The target is the winged helix-turn-helix domain-containing protein from Brevundimonas.

Target sequence: MASLPSNSSVVAAKEHLLSGNPLTRMEALVLFGCSNLPEVIFELKRDGYHVTKKNVAYAAAMARINQHAVLKPPANLPIREITFTEYRVSQ

Starting nanobody, numbered sequentially along the chain: DVQLVESGGGLVQPGGSLRLSCAASESISNVYALAWYRQGPGEQRELVAVIFRSGRIRYADSVKGRFTISRDNAKNMVYLLMSNLRPEDTAVYYCNRGNRGPWGQGTQVTVSS

Every structure and binding outcome here is a computed prediction, and none has been measured in an experiment.

Does N99I/R100L leave the target bound more firmly than the starting design does?

Prediction: No, less firmly. Both swaps are in the binder's CDR3. Asn99 only grazes target Val89, Ser90 and Gln91, while Arg100 hydrogen-bonds to the backbone of target Asp47 and rests against Gly48 and Tyr49. The mutant has no reliable docked position. Leucine cannot make arginine's side-chain hydrogen bond, a plausible cause, although Ile99 may also contribute.

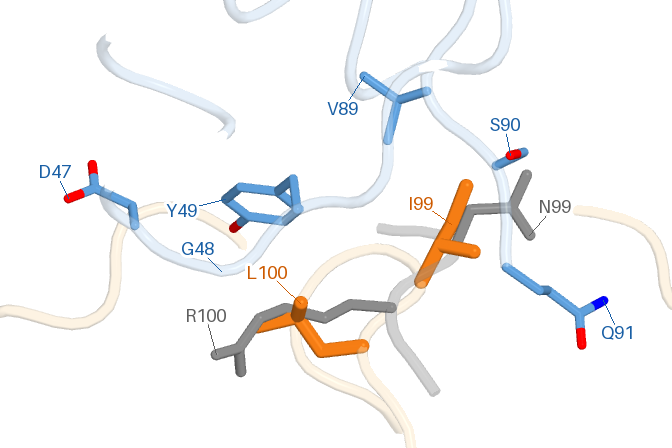
R100L and N99I near target Asp47, Tyr49, Val89 and Gln91, with old side chains in gray, new ones in orange and target residues in blue. These views use one predicted model apiece and draw its polar contacts as dashes; only those that persist from model to model count as bonds in the text.

Is complex formation with the target favoured or disfavoured by R58P/R100E?

Prediction: Disfavoured, and the complex cannot be modelled with confidence. Binder Arg58, in CDR2, only brushes target Ser19, but proline there could distort the binder's backbone. Glu100 replaces a hydrogen-bond donor with a negative charge where the binder meets target Asp47. Either swap could be responsible.

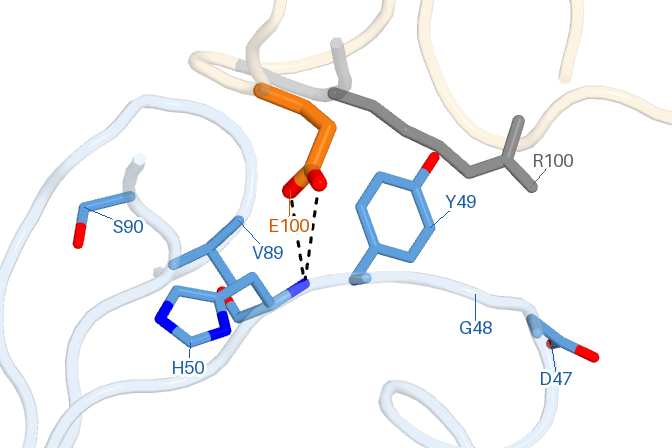
R100E with target Asp47, Gly48, Tyr49 and His50.

If I introduce S54P/G98A, what happens to binding?

Prediction: Binding stays about the same. In CDR2, binder Ser54 hydrogen-bonds to target Glu15, whereas Pro54 makes no lasting contact. In CDR3, Ala98 skims target Leu18, Tyr49 and Val89 just as glycine does. Binder Ala33 leaves target Leu18 and binder Arg97 loses its backbone hydrogen bond to target Tyr49, but binder Tyr32 gains packing on Glu15 and Leu18 and a hydrogen bond to Glu15. These changes may cancel, and the starting design remains the running best.

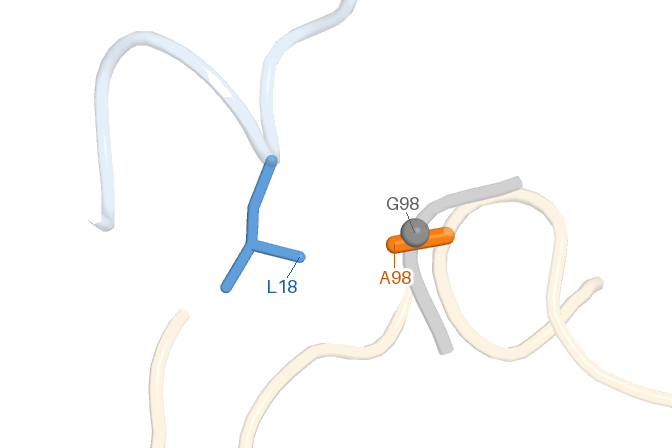
G98A with target Leu18.

Is R56N/N99L expected to increase the binder's affinity for the target?

Prediction: No; little change is expected. In CDR2, binder Arg56 forms a salt bridge with target Glu15, and Asn56 substitutes a hydrogen bond and packing against the same residue. Binder Leu99 lies against target Gly48 and Tyr49, away from the residues that asparagine grazes. Target Leu18 gains contact with binder Phe52 and loses it with Ala33. The salt bridge seems replaceable in this setting, but neither swap is carried forward.

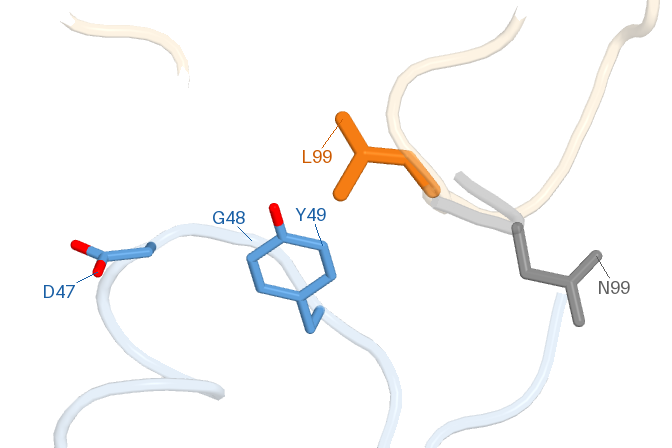
N99L with target Asp47, Gly48 and Tyr49, the old binder laid onto the new pose.

Should I prioritize N99L/G101R when choosing which binders to make?

Prediction: Yes, prioritize it; binding rises. Binder Asn99 and Gly101, both in CDR3, make only glancing contact with the target's C-terminal end. Leu99 now packs against target Val89 and Gln91, while Arg101 lies against His50 and Gln91 and hydrogen-bonds to the Gln91 backbone. Binder Ala33 loses contact with target Leu18.

Leucine suits the nonpolar valine, and arginine supplies reach and hydrogen-bond donors that glycine's missing side chain cannot. Leu99 brings no gain alongside R56N, so Arg101 may help to position it, though neither swap is tested alone. This mutant becomes the running best.

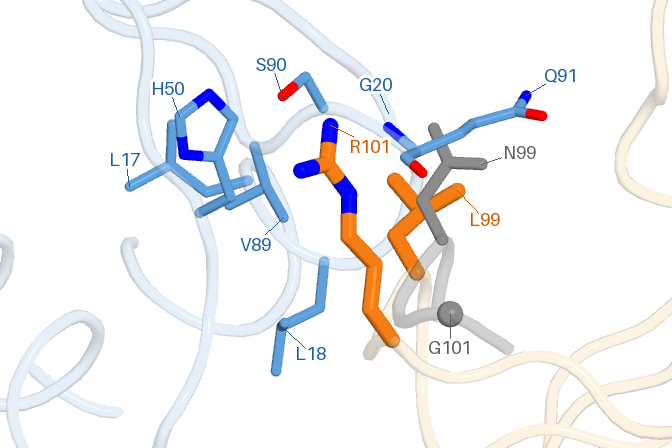
N99L and G101R with target His50, Val89, Ser90 and Gln91.

Would you keep the F52Y/R97K mutant or drop it?

Prediction: Drop it; binding suffers badly. In CDR2, binder Tyr52 retains phenylalanine's packing on target Glu15 and adds hydrogen bonds to the Glu15 backbone and Ser19. In CDR3, Lys97 retains arginine's backbone hydrogen bond to target Tyr49. Binder Leu47, in the framework, comes away from target Ser19. These contacts do not explain so large a fall, and they show that added hydrogen bonds need not improve a prediction.

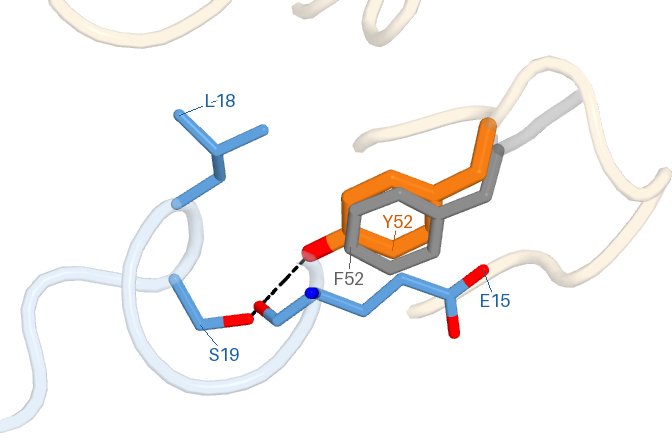
F52Y with target Glu15, Leu18 and Ser19.

Does S54G/L99D leave the target bound more firmly than the running best does?

Prediction: No, far less firmly, and no dependable binding arrangement emerges. Glycine removes the hydroxyl that binder Ser54 offers target Glu15, and aspartate puts a charge where binder Leu99 covers target Val89 and Gln91. Since an earlier mutant tolerates losing Ser54, suspicion falls more on Asp99, which would be costly to bury against valine.

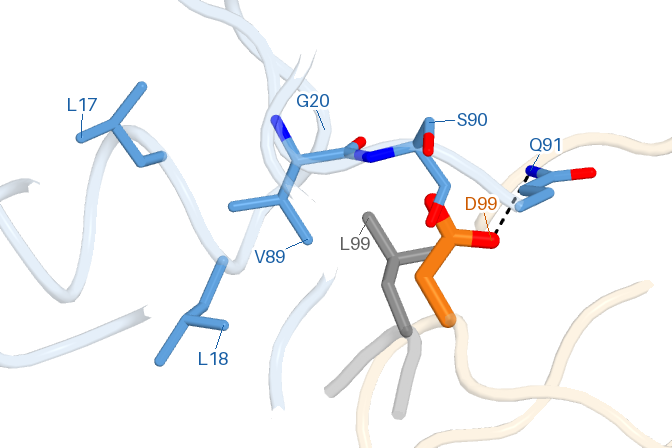
L99D with target Leu18, Val89, Ser90 and Gln91.

Is complex formation favoured or disfavoured by F52L/R58N?

Prediction: Favoured. Both swaps are in the binder's CDR2. Leu52 packs against target Glu15, as phenylalanine does. Arg58 hydrogen-bonds to target Ser19 in the running best, whereas Asn58 has no persistent contact.

Around them, binder Tyr32 gains packing on target Val11, Ala33 returns to target Leu18, and Arg53 makes a backbone hydrogen bond with target Glu15. Binder Leu47 leaves target Ser19, and the salt bridge from binder Arg56 to Glu15 disappears. The smaller side chains may let CDR1 and CDR2 settle better against this target helix. Both swaps join N99L/G101R in the new running best.

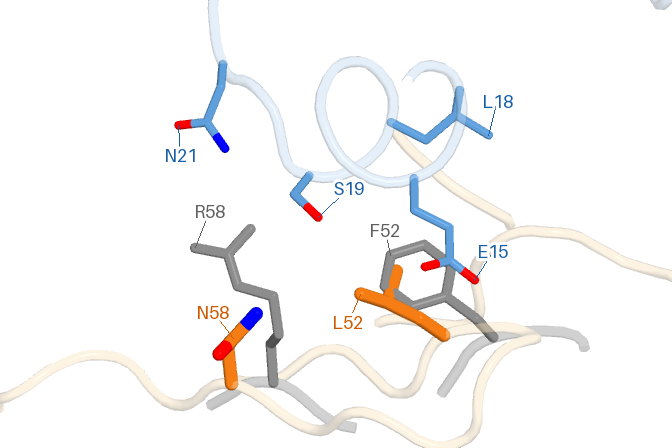
F52L and R58N with target Glu15, Leu18, Ser19 and Asn21.

If I introduce L52D/L99R, what happens to binding?

Prediction: Binding decreases. Binder Asp52 replaces leucine's packing with a negative charge close to target Glu15, and repulsion is a likely cost. Binder Arg99 still packs against target Val89 and Gln91 and adds Ser90, perhaps using the nonpolar stretch of its side chain.

Binder Arg53 trades its backbone hydrogen bond to Glu15 for a salt bridge, while binder Tyr32 and Val50 gain packing on target Glu15 and Ser19, respectively. Hydrogen bonds are lost from binder Tyr32 to target Lys14 and from binder Arg45 to target Gln91.

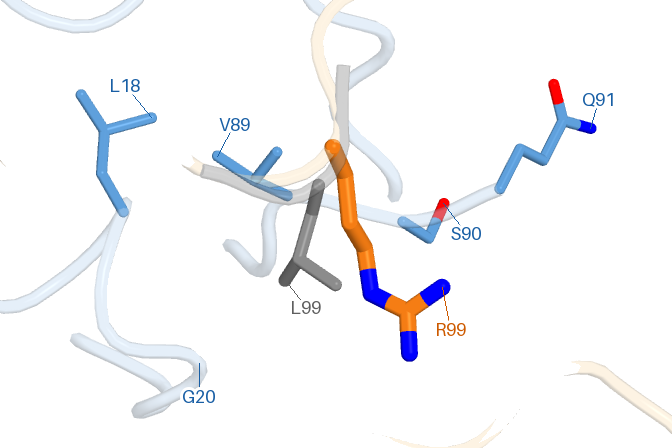
L99R with target Leu18, Val89, Ser90 and Gln91.

Is R97D/R100I expected to increase the binder's affinity for the target?

Prediction: No; a large decrease is expected, with no trustworthy model of the complex. In the running best, binder Arg97 forms a salt bridge with target Asp47 and a backbone hydrogen bond with Tyr49. Binder Arg100 hydrogen-bonds to the Asp47 backbone and packs against Tyr49. The swaps remove both positive charges and introduce a negative one, which probably suits this acidic spot poorly.

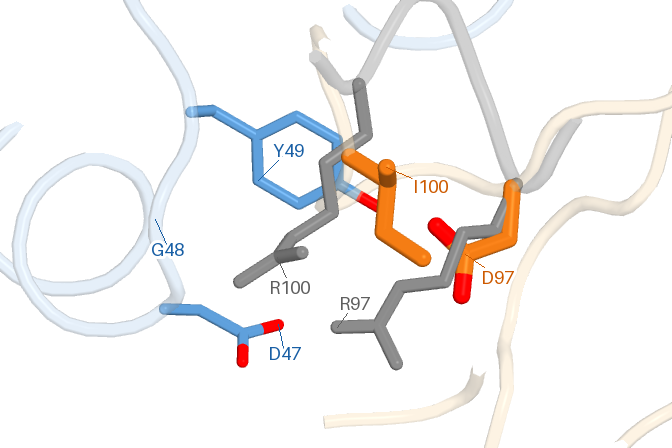
R100I and R97D with target Asp47, Gly48 and Tyr49, the mutant laid onto the earlier design's pose.

Should I prioritize R97L/L99T when choosing which binders to make?

Prediction: No, deprioritize it; binding falls steeply, and the binder's placement becomes uncertain. Binder Leu97 cannot reproduce arginine's salt bridge with target Asp47. Binder Thr99 is shorter and more polar than the leucine that covers target Val89 and Gln91. The mutant may therefore give up both charge pairing and nonpolar packing, in unknown proportions.

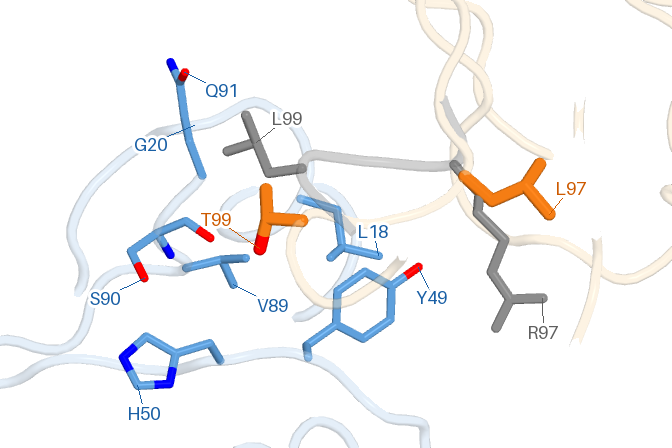
L99T and R97L with target Leu18, Tyr49, Val89 and Gln91, the mutant laid onto the earlier design's pose.

Would you keep the S54N/R101G mutant or drop it?

Prediction: Drop it; binding suffers greatly, and no convincing complex forms. Binder Ser54 hydrogen-bonds to target Glu15 through both backbone and side chain, a geometry that the larger asparagine may not match. Gly101 removes the binder side chain that lies against target His50 and Gln91 and bonds to the Gln91 backbone. Both ends of the interface are altered, so neither swap can be singled out.

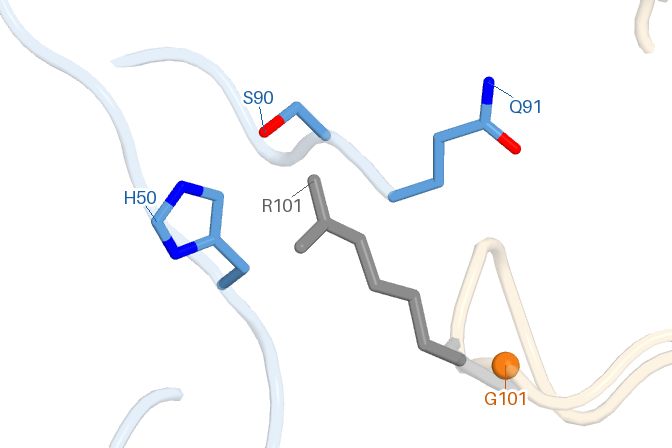
R101G with target His50, Ser90 and Gln91.

Does G98A/L99F leave the target bound more firmly than the running best does?

Prediction: No, much less firmly, and the docking is unreliable. Binder Gly98 sits just within reach of target Leu18, Tyr49 and Val89, next to the Leu99 contact with Val89 and Gln91. Phenylalanine is nonpolar too, but its rigid ring may fit less well. Ala98 is tolerated in an earlier mutant, although the loop may have less room once Leu99 and Arg101 are present.

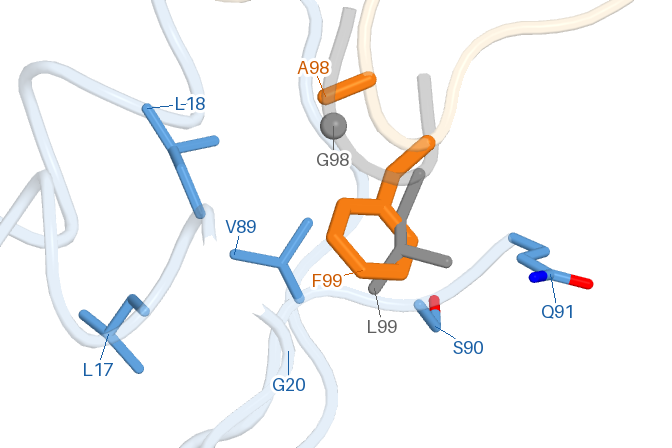
L99F and G98A with target Leu18, Val89, Ser90 and Gln91.

Is complex formation favoured or disfavoured by L52F/R101G?

Prediction: Strongly disfavoured. Both swaps restore starting residues. Binder Phe52 keeps leucine's packing on target Glu15 and adds Leu18, but Gly101 holds none of arginine's contacts with target His50 and Gln91. Binder Leu47 and Asn58 engage target Ser19, and binder Arg56 packs against Glu15.

Meanwhile, binder Tyr32 loses its packing on target Val11 and its hydrogen bond to Lys14, and binder Ala33 leaves Leu18. Leu99 and Asn58 thus appear insufficient without Leu52, Arg101 or both.

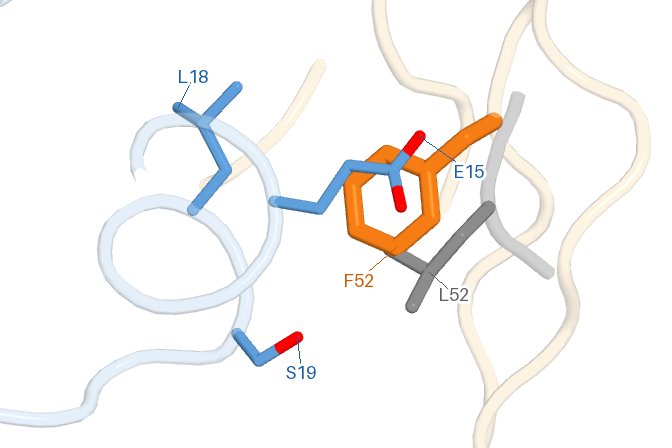
L52F with target Glu15, Leu18 and Ser19.

If I introduce Y32Q/L99W, what happens to binding?

Prediction: Binding decreases sharply, leaving no well-defined complex. Binder Tyr32, in CDR1, spreads across target Val11, Lys14 and Leu18 and hydrogen-bonds to Lys14. Glutamine can form hydrogen bonds but lacks the broad aromatic face. Binder Trp99 is much bulkier than the leucine against target Val89 and Gln91. Lost packing, crowding or both could account for the fall.

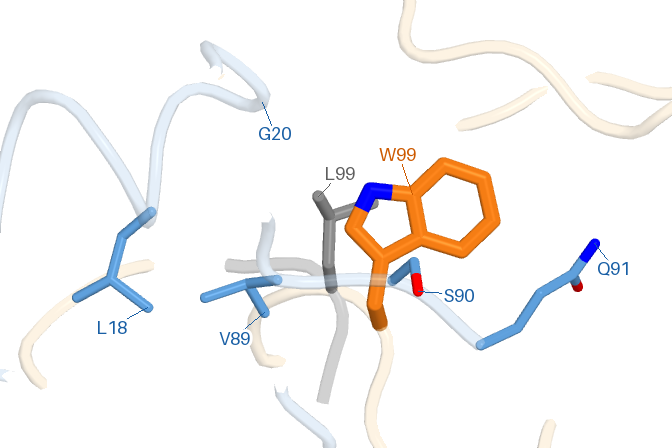
L99W with target Leu18, Val89, Ser90 and Gln91.

Is G98A/L99K expected to increase the binder's affinity for the target?

Prediction: No; a large decrease is expected, and the binder finds no credible position. Ala98 adds a methyl group where binder Gly98 grazes target Leu18, Tyr49 and Val89. Lys99 replaces leucine's branched nonpolar tip, which meets target Val89 and Gln91, with a flexible charged chain. Charge alone is an incomplete explanation, since the Arg99 mutant stays docked. Ala98, shared with the Phe99 mutant, may contribute.

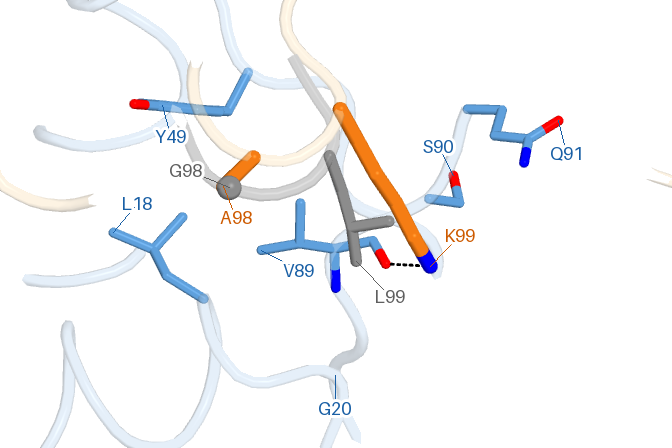
L99K and G98A with target Leu18, Tyr49, Val89 and Gln91.

The overall best design carries F52L/R58N/N99L/G101R. It is predicted to bind far better than the starting nanobody, with moderate confidence in its modelled interface.

Its sequence is: DVQLVESGGGLVQPGGSLRLSCAASESISNVYALAWYRQGPGEQRELVAVILRSGRINYADSVKGRFTISRDNAKNMVYLLMSNLRPEDTAVYYCNRGLRRPWGQGTQVTVSS

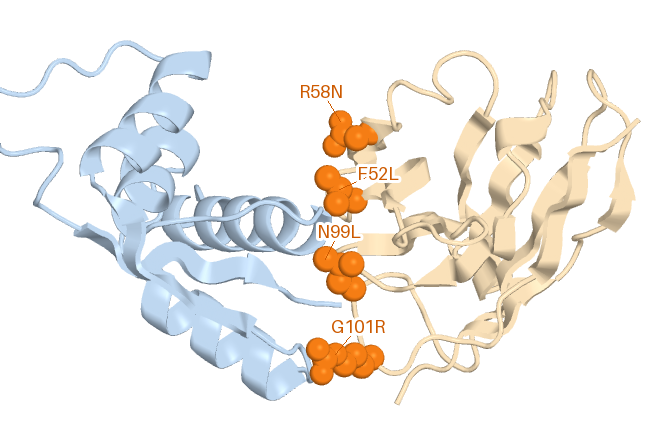
The whole final complex, with the target in pale blue, the binder in pale orange and side chains that differ from the start as orange spheres.

The predictions favor a binder that covers three neighboring areas of this target. Along the helix bearing target Val11, Lys14, Glu15 and Leu18, they favor an aromatic ring with a hydroxyl at binder Tyr32, small Ala33, compact nonpolar Leu52, and hydrogen bonds to Glu15 from the Arg53 backbone and Ser54. Binder position 58 needs no direct contact. At target Asp47 and Tyr49, they favor the positive charges and hydrogen bonds of binder Arg97 and Arg100. At target His50, Val89 and Gln91, they favor medium-sized nonpolar Leu99, with flexible Gly98 beside it, and long, hydrogen-bonding Arg101. Binder framework residues Arg45 and Trp103 also hold Gln91.

The predictions argue against acidic side chains near target Glu15 or Asp47, against removing the binder's CDR3 arginines, and against aromatic, charged or small polar replacements for Leu99. Because every mutant carries two swaps, these preferences are inferences from combinations, and whether any of the designs really binds remains unknown.